# Fitting a nanobody to the surface of 7,8-dihydroneopterin aldolase

The nanobody covers a patch of helices and loops on 7,8-dihydroneopterin aldolase from a Gammaproteobacteria bacterium. The patch is rich in acidic side chains, mixed with a few basic and hydrophobic ones. All structures and outcomes here are computed predictions, not assay results.

Target: MDTIFIKGIRCQCIIGVYPWEQATTQTLVLDLECAADFSKAAQSDDLNDALDYQKITERIVEHAEASRVKLIETLITQLADILEQEFELNWLRLSLDKGAILQQAKHVGLIIERGSR

Starting nanobody: QVQLVESGGGVVQPGRSLRLSCAASGSTSRIYVTGWYRQAPGKQRELVASIYILDGHANYADSVKGRFTISRDNSKNTMYLQMNSLKPEDTAVYYCYAEEAYKGGRFSSEDDQYWGQGTQVTVSS

Here is the predicted structure of the unmutated complex.
């Protein structure tokens, strides 16, 4: 199954358990991969046969930037639910990167996967 | 097979309030977003407000921000638009709309959209 990706989605989020985290934004970076059969779009050259990656991206940013949840586990789970239910994707993999929040690590983040290929 | 019925329109003086209602019936399980459009005479239909079903996130046109509030009552399958501080430029026919989830993330089509008949709101002294 062919894959479409949207990588490097930057969201200015209020997230975390500490008061200072709830008082300022942090940049989260999300990457989405989803299964898509774009053979029909390639044959028809019809927009209605193509994935609306702009709307998907806008929806991700809208939810993430409005969120005040404490845990990145909660946020990525909510985003996966939205993508699965509102866009009816057969398979998706979503990563959330919180960046270098540890001195010993360049990146800390989560990956969630839904559906089947 | 979703049916939308608006109510609550009328004639009011500037600065007053109205509350519009939109009752949905039929097969509503795939509706992911619902909202209000309006159309003044001689103008194109424009989005006023929308609300996502799953997370309750609302969007507003700049012209109504801070004055209008969209909300839903899931138990009654009813959406509301609270319109405060009404201005003559808010005069229009207001249409309730709803949209079904995208099929495989594709662009939406007219077959996925449902519209009410419209309710008139007139703001004049």

Numbering is sequential along each chain, not an antibody scheme. Each step changes the parent, meaning the best nanobody so far.

## Across the three CDR loops

Edited by Y32W+Y52G+Y102I, the nanobody is predicted to bind less strongly. W32 adds target K55 to its packing on E86, but G52 gives up target R59 and E86, and I102 loses the hydrogen bond to K55. Any of these changes could contribute, and the parent stays.

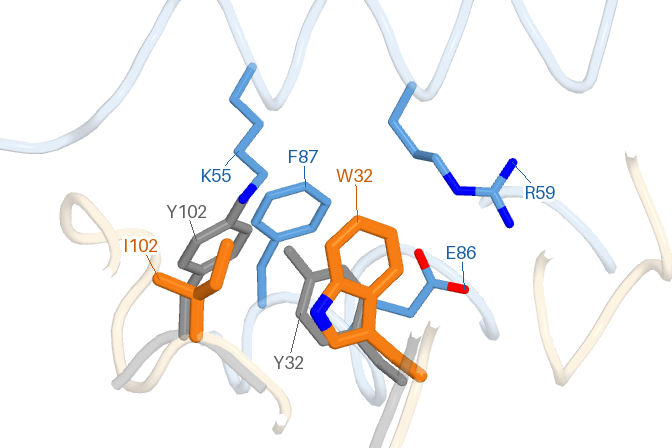
Y102I and Y32W near target K55, R59, E86 and F87, with old side chains gray, new ones orange and target residues blue. Only one of the repeated predictions is pictured each time, with dashes for its possible hydrogen bonds; the discussion ignores those that don't recur across predictions.

The predicted effect of Y52L+G104A+R106S is strongly negative. In the parent, Y52 rests on target R59 and E86, G104 makes a backbone hydrogen bond with target F87, and R106 lies against target D49. The variant has no reliable pose, so we cannot tell which contact gives way.

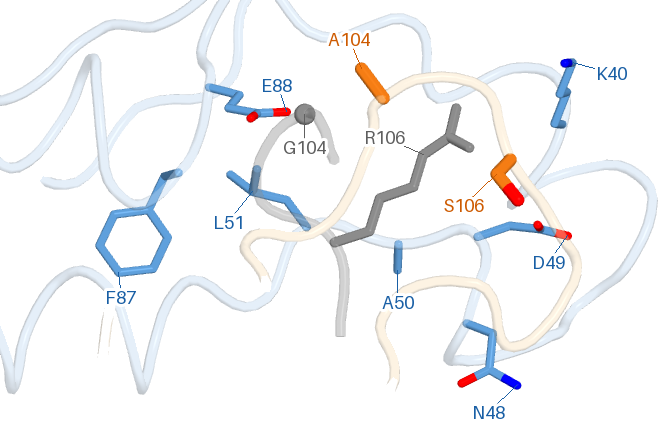
G104A and R106S near target D49 and F87, overlaid on the parent's pose.

For R30Y+D55I+G105E, the modelled interface binds far worse, with no dependable pose. The changes remove the charges behind two salt bridges, R30 to target E88 and D55 to target R59. They also put an acid where G105's backbone bonds to target D52 and F87. All three are plausible liabilities.

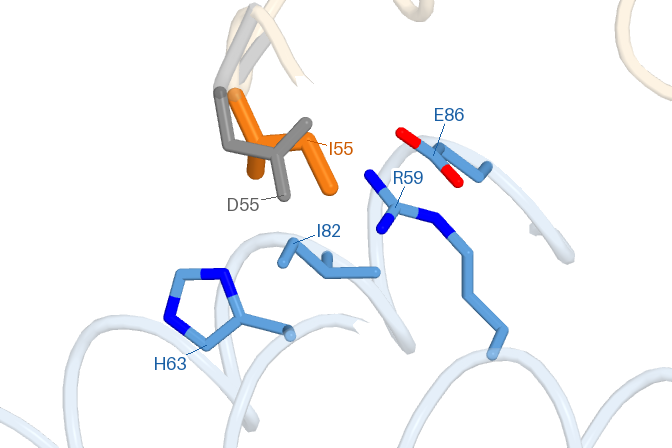
D55I near target R59, H63 and I82, overlaid on the parent's pose.

L54F+G104L+R106Q is expected to bind much less tightly than the parent. L54 normally nestles against target D81, I82 and Q85, while positions 104 and 106 meet target F87 and D49. Added bulk might interfere, but without a trustworthy pose, crowding is only a guess.

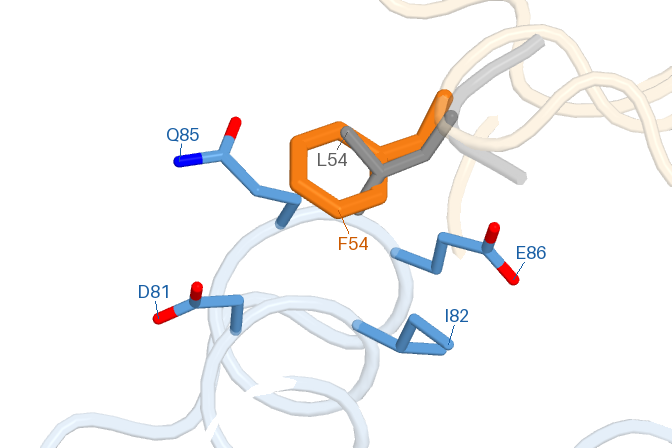
L54F beside target D81, I82, Q85 and E86.

## CDR3 along target K55 and D49

Y102F probably binds about as strongly as the parent. Removing the hydroxyl costs the hydrogen bond to target K55, but the ring still packs there and now touches target F87. The backbone bond to target E86 survives. The hydroxyl seems dispensable here, though the parent keeps it.

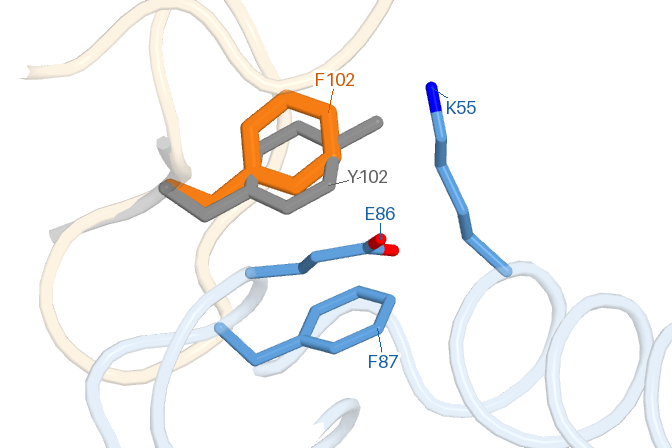
Y102F beside target K55, E86 and F87.

Applied to the parent, R106Y is predicted to be roughly binding-neutral. Arginine packs on target D49 but sits near the like charge of target K40. Tyrosine removes that pairing, keeps D49, adds target A50 and hydrogen-bonds to the backbone of target D37. The extra contacts bring no clear gain, and the change is not kept.

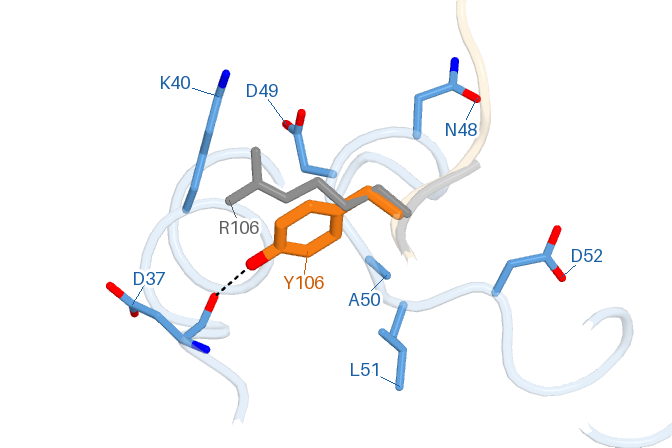
R106Y near target D37, K40, D49 and A50.

## CDR1 and CDR2 around target E86

With Y52Q, the nanobody is expected to bind less strongly. Glutamine still touches target R59 but loses E86, while the nanobody's L54 trades target D81 for E86. A broad aromatic ring may span the two target side chains better than a flexible amide.

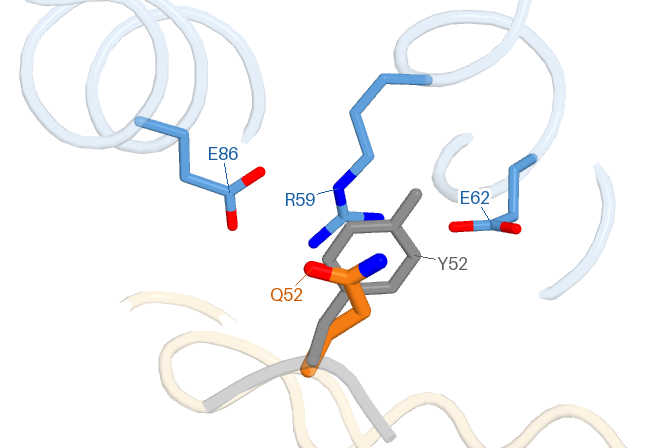
Y52Q near target R59, E62 and E86.

The computed effect of Y32D is sharply negative, and no convincing pose remains. Y32 packs on target E86, so aspartate replaces that ring with a negative charge near another acid. Repulsion is a likely cause.

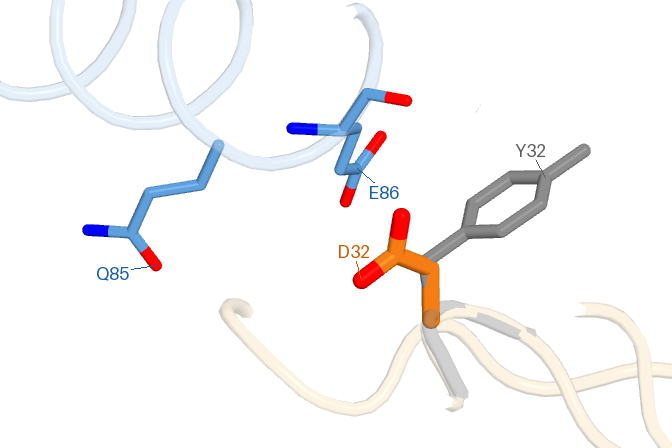
Y32D beside target Q85 and E86.

For L54E, the interface is predicted to bind worse. Glutamate retains leucine's packing on target I82 and Q85, but the contact with target D81 becomes a meeting of like charges. This spot appears to suit an uncharged, hydrophobic side chain.

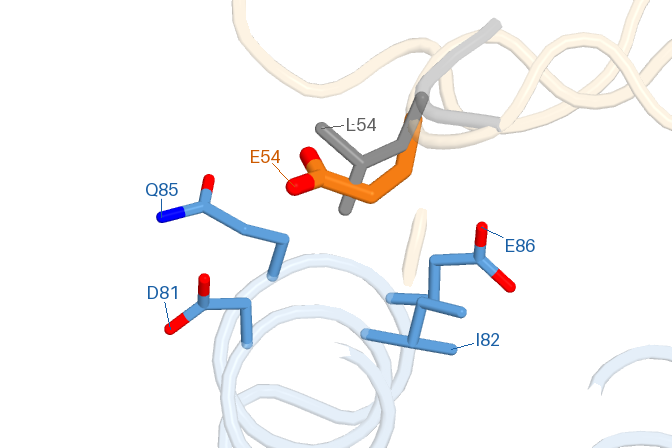
L54E against target D81, I82 and Q85.

## CDR3 and the target's acidic residues

G104N is modelled to bind more tightly and becomes the new parent. Asparagine keeps the backbone hydrogen bond that glycine makes with target F87. That unchanged contact does not explain the gain, although a residue less flexible than glycine might steady the loop.

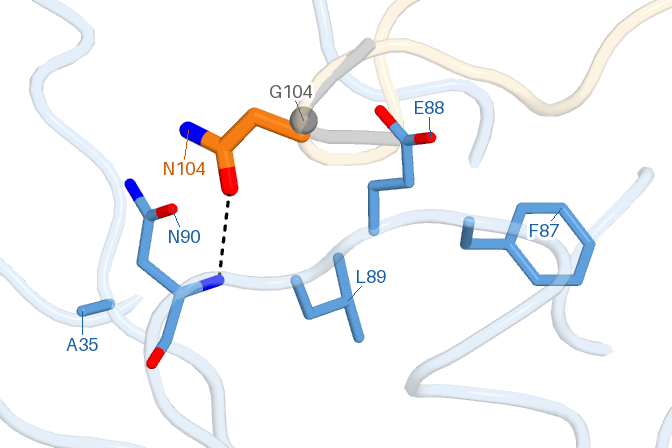
G104N near target F87, E88, L89 and N90.

R30N+D55K+A101R probably binds far less strongly. It yields no credible pose. N30 cannot form the salt bridge to target E88, K55 on the nanobody puts a positive charge where aspartate pairs with target R59, and R101 adds bulk where alanine meets target E86 and E88. Their separate costs are unknown.

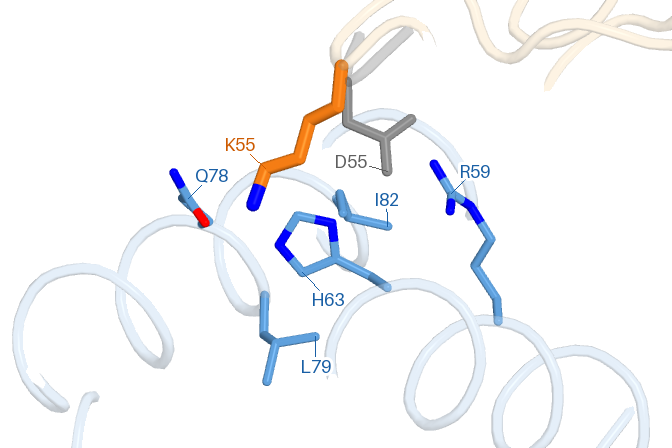
D55K near target R59, H63 and I82, overlaid on the parent's pose.

Applied to the parent, E99K is predicted to favor binding, and it is carried forward. Neither residue makes a lasting contact with the target, so contacts cannot explain this. Reversing the charge may suit the acidic surface from a distance, or it may alter how CDR3 sits.

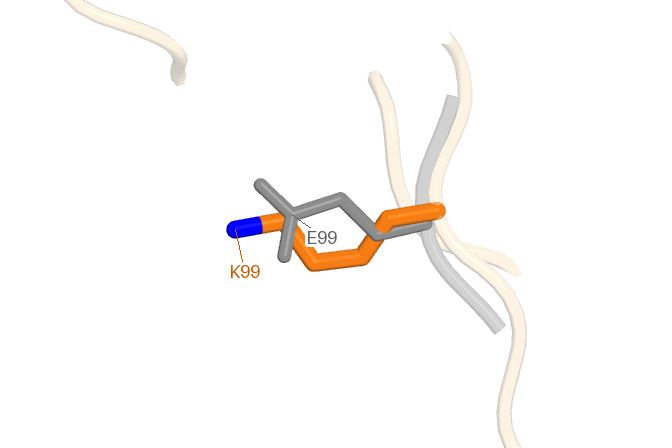
E99K, with no target residue close enough to draw.

## The target's 47–52 stretch and CDR2's helix contacts

Edited by Y102I+G105A+F107N, the nanobody is expected to bind less strongly. In the current parent, Y102 packs on target D52, K55 and F87, G105 makes backbone bonds with target D52 and F87, and F107 covers target L47, N48 and D52 while bonding to A50's backbone. In the variant, I102 and A105 only graze the target, and N107 keeps just N48. The nanobody's N104 also loses its bond to F87. CDR3 seems to loosen as a whole.

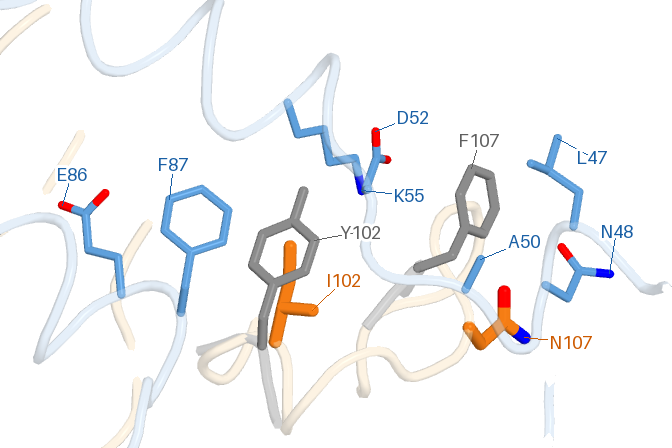
F107N and Y102I near target L47, N48, D52, K55 and F87.

The predicted effect of H57Y+R106I+F107M is positive, making this the new parent. Y57 keeps histidine's contact with target E62 and extends to A66. I106 packs on target D49 and A50, which arginine now only brushes, and M107 preserves phenylalanine's contacts. The nanobody's Y102 gains a hydrogen bond to target D52, while its N59 loses one to target E62. Fuller packing may be the reason, but no single change can take the credit.

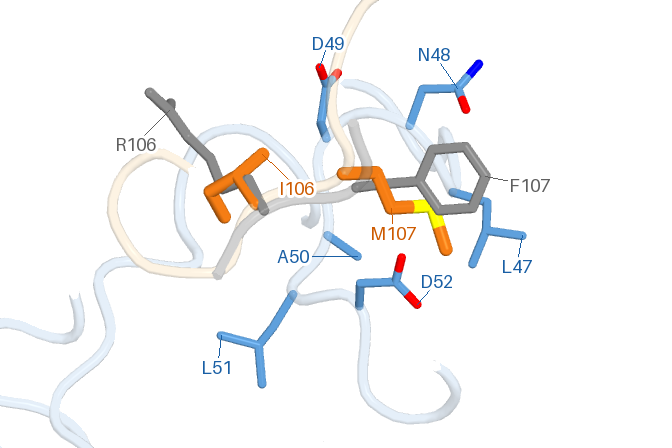
F107M and R106I along target L47, N48, D49, A50 and D52.

For Y52I+Y57D+Y102F, the computed interface binds far worse and has no reliable pose. The changes remove Y52's ring from target R59 and E86, put an acid near target E62, and delete the hydroxyl at 102, where the parent hydrogen-bonds to target D52. Y102F alone was neutral in an earlier parent, which casts more suspicion on the other two.

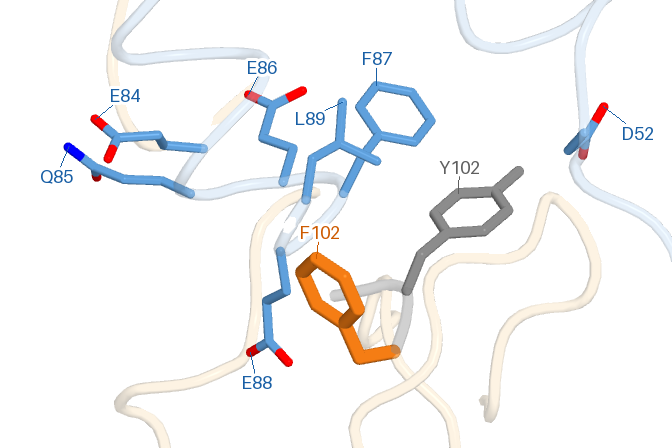
Y102F near target D52, E86 and F87, overlaid on the parent's pose.

## The nanobody's side chains facing target E86

Y52L is predicted to bind less tightly than the parent. Tyrosine now hydrogen-bonds to target K55 as well as packing on R59 and E86, and leucine keeps only R59. The nanobody's M107 also loses target N48. Like glutamine, leucine misses E86, suggesting that the ring's reach matters.

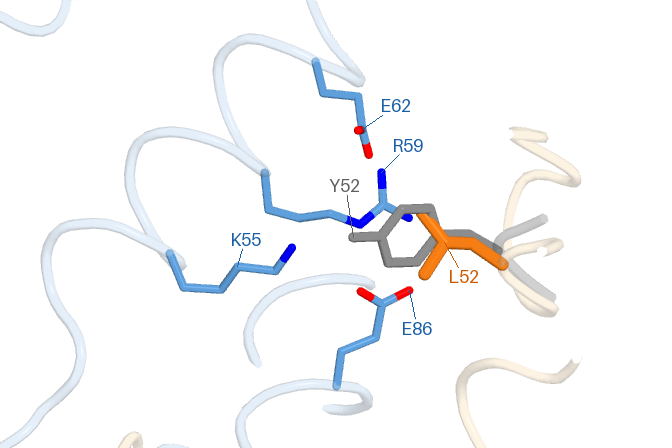
Y52L near target K55, R59 and E86.

Y32R probably binds about as strongly, and the parent stays. Arginine preserves the packing on target E86 and adds a hydrogen bond to the backbone of target Q85, while the nanobody's L54 shifts from target D81 to E86. Set beside Y32D, this suggests that the position can do without a ring but not accept a short acid.

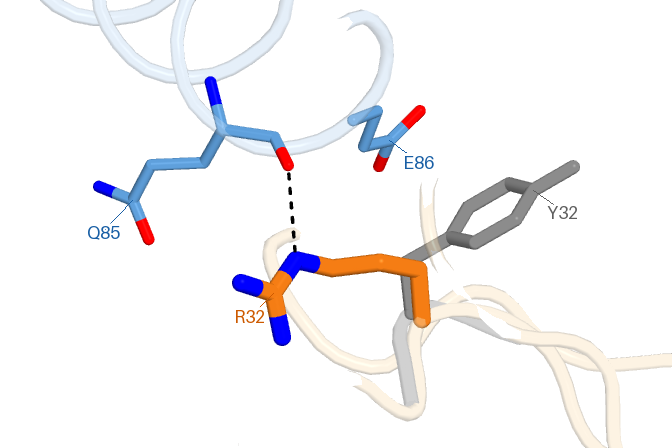
Y32R beside target Q85 and E86.

## The whole interface

The best design carries H57Y+E99K+G104N+R106I+F107M. It has a confidently modelled interface and is predicted to bind far better than the starting nanobody.

Final nanobody: QVQLVESGGGVVQPGRSLRLSCAASGSTSRIYVTGWYRQAPGKQRELVASIYILDGYANYADSVKGRFTISRDNSKNTMYLQMNSLKPEDTAVYYCYAKEAYKNGIMSSEDDQYWGQGTQVTVSS

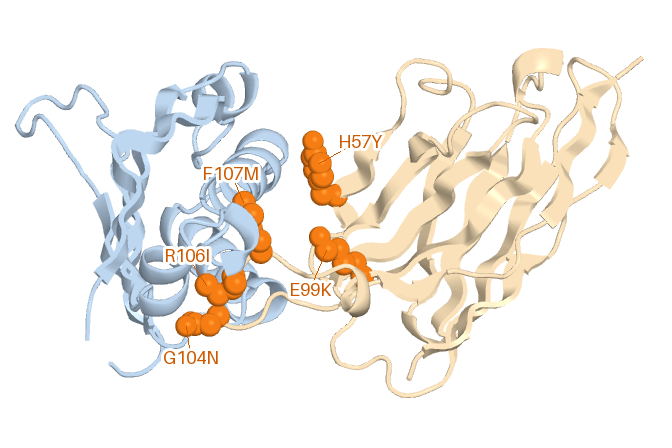
The final complex, with the target pale blue, the nanobody pale orange and changed side chains as orange spheres.

The predictions favor a CDR3 whose backbone hydrogen-bonds to the target: position 102 to E86, 104 to F87 and E88, 105 to D52 and F87, and 107 to A50. They favor asparagine over glycine at 104, and in the final model N104 also bonds to the backbone of target N90. An aromatic ring suits 102, and lysine is preferred to glutamate at 99. Hydrophobic I106 and M107 fit the target's 47–52 stretch, though their benefit is seen only together with Y57 against target E62 and A66.

Elsewhere, the predictions favor tyrosine at 52 across target K55, R59 and E86, leucine at 54 against target I82, and tyrosine or arginine at 32. The salt bridges from R30 to target E88 and D55 to target R59 look worth keeping, as do the small A101 and G105, though these positions are only changed in combination. The clearest things to avoid are losing the ring at 52 and placing acids at 32 or 54, where the target already presents its own.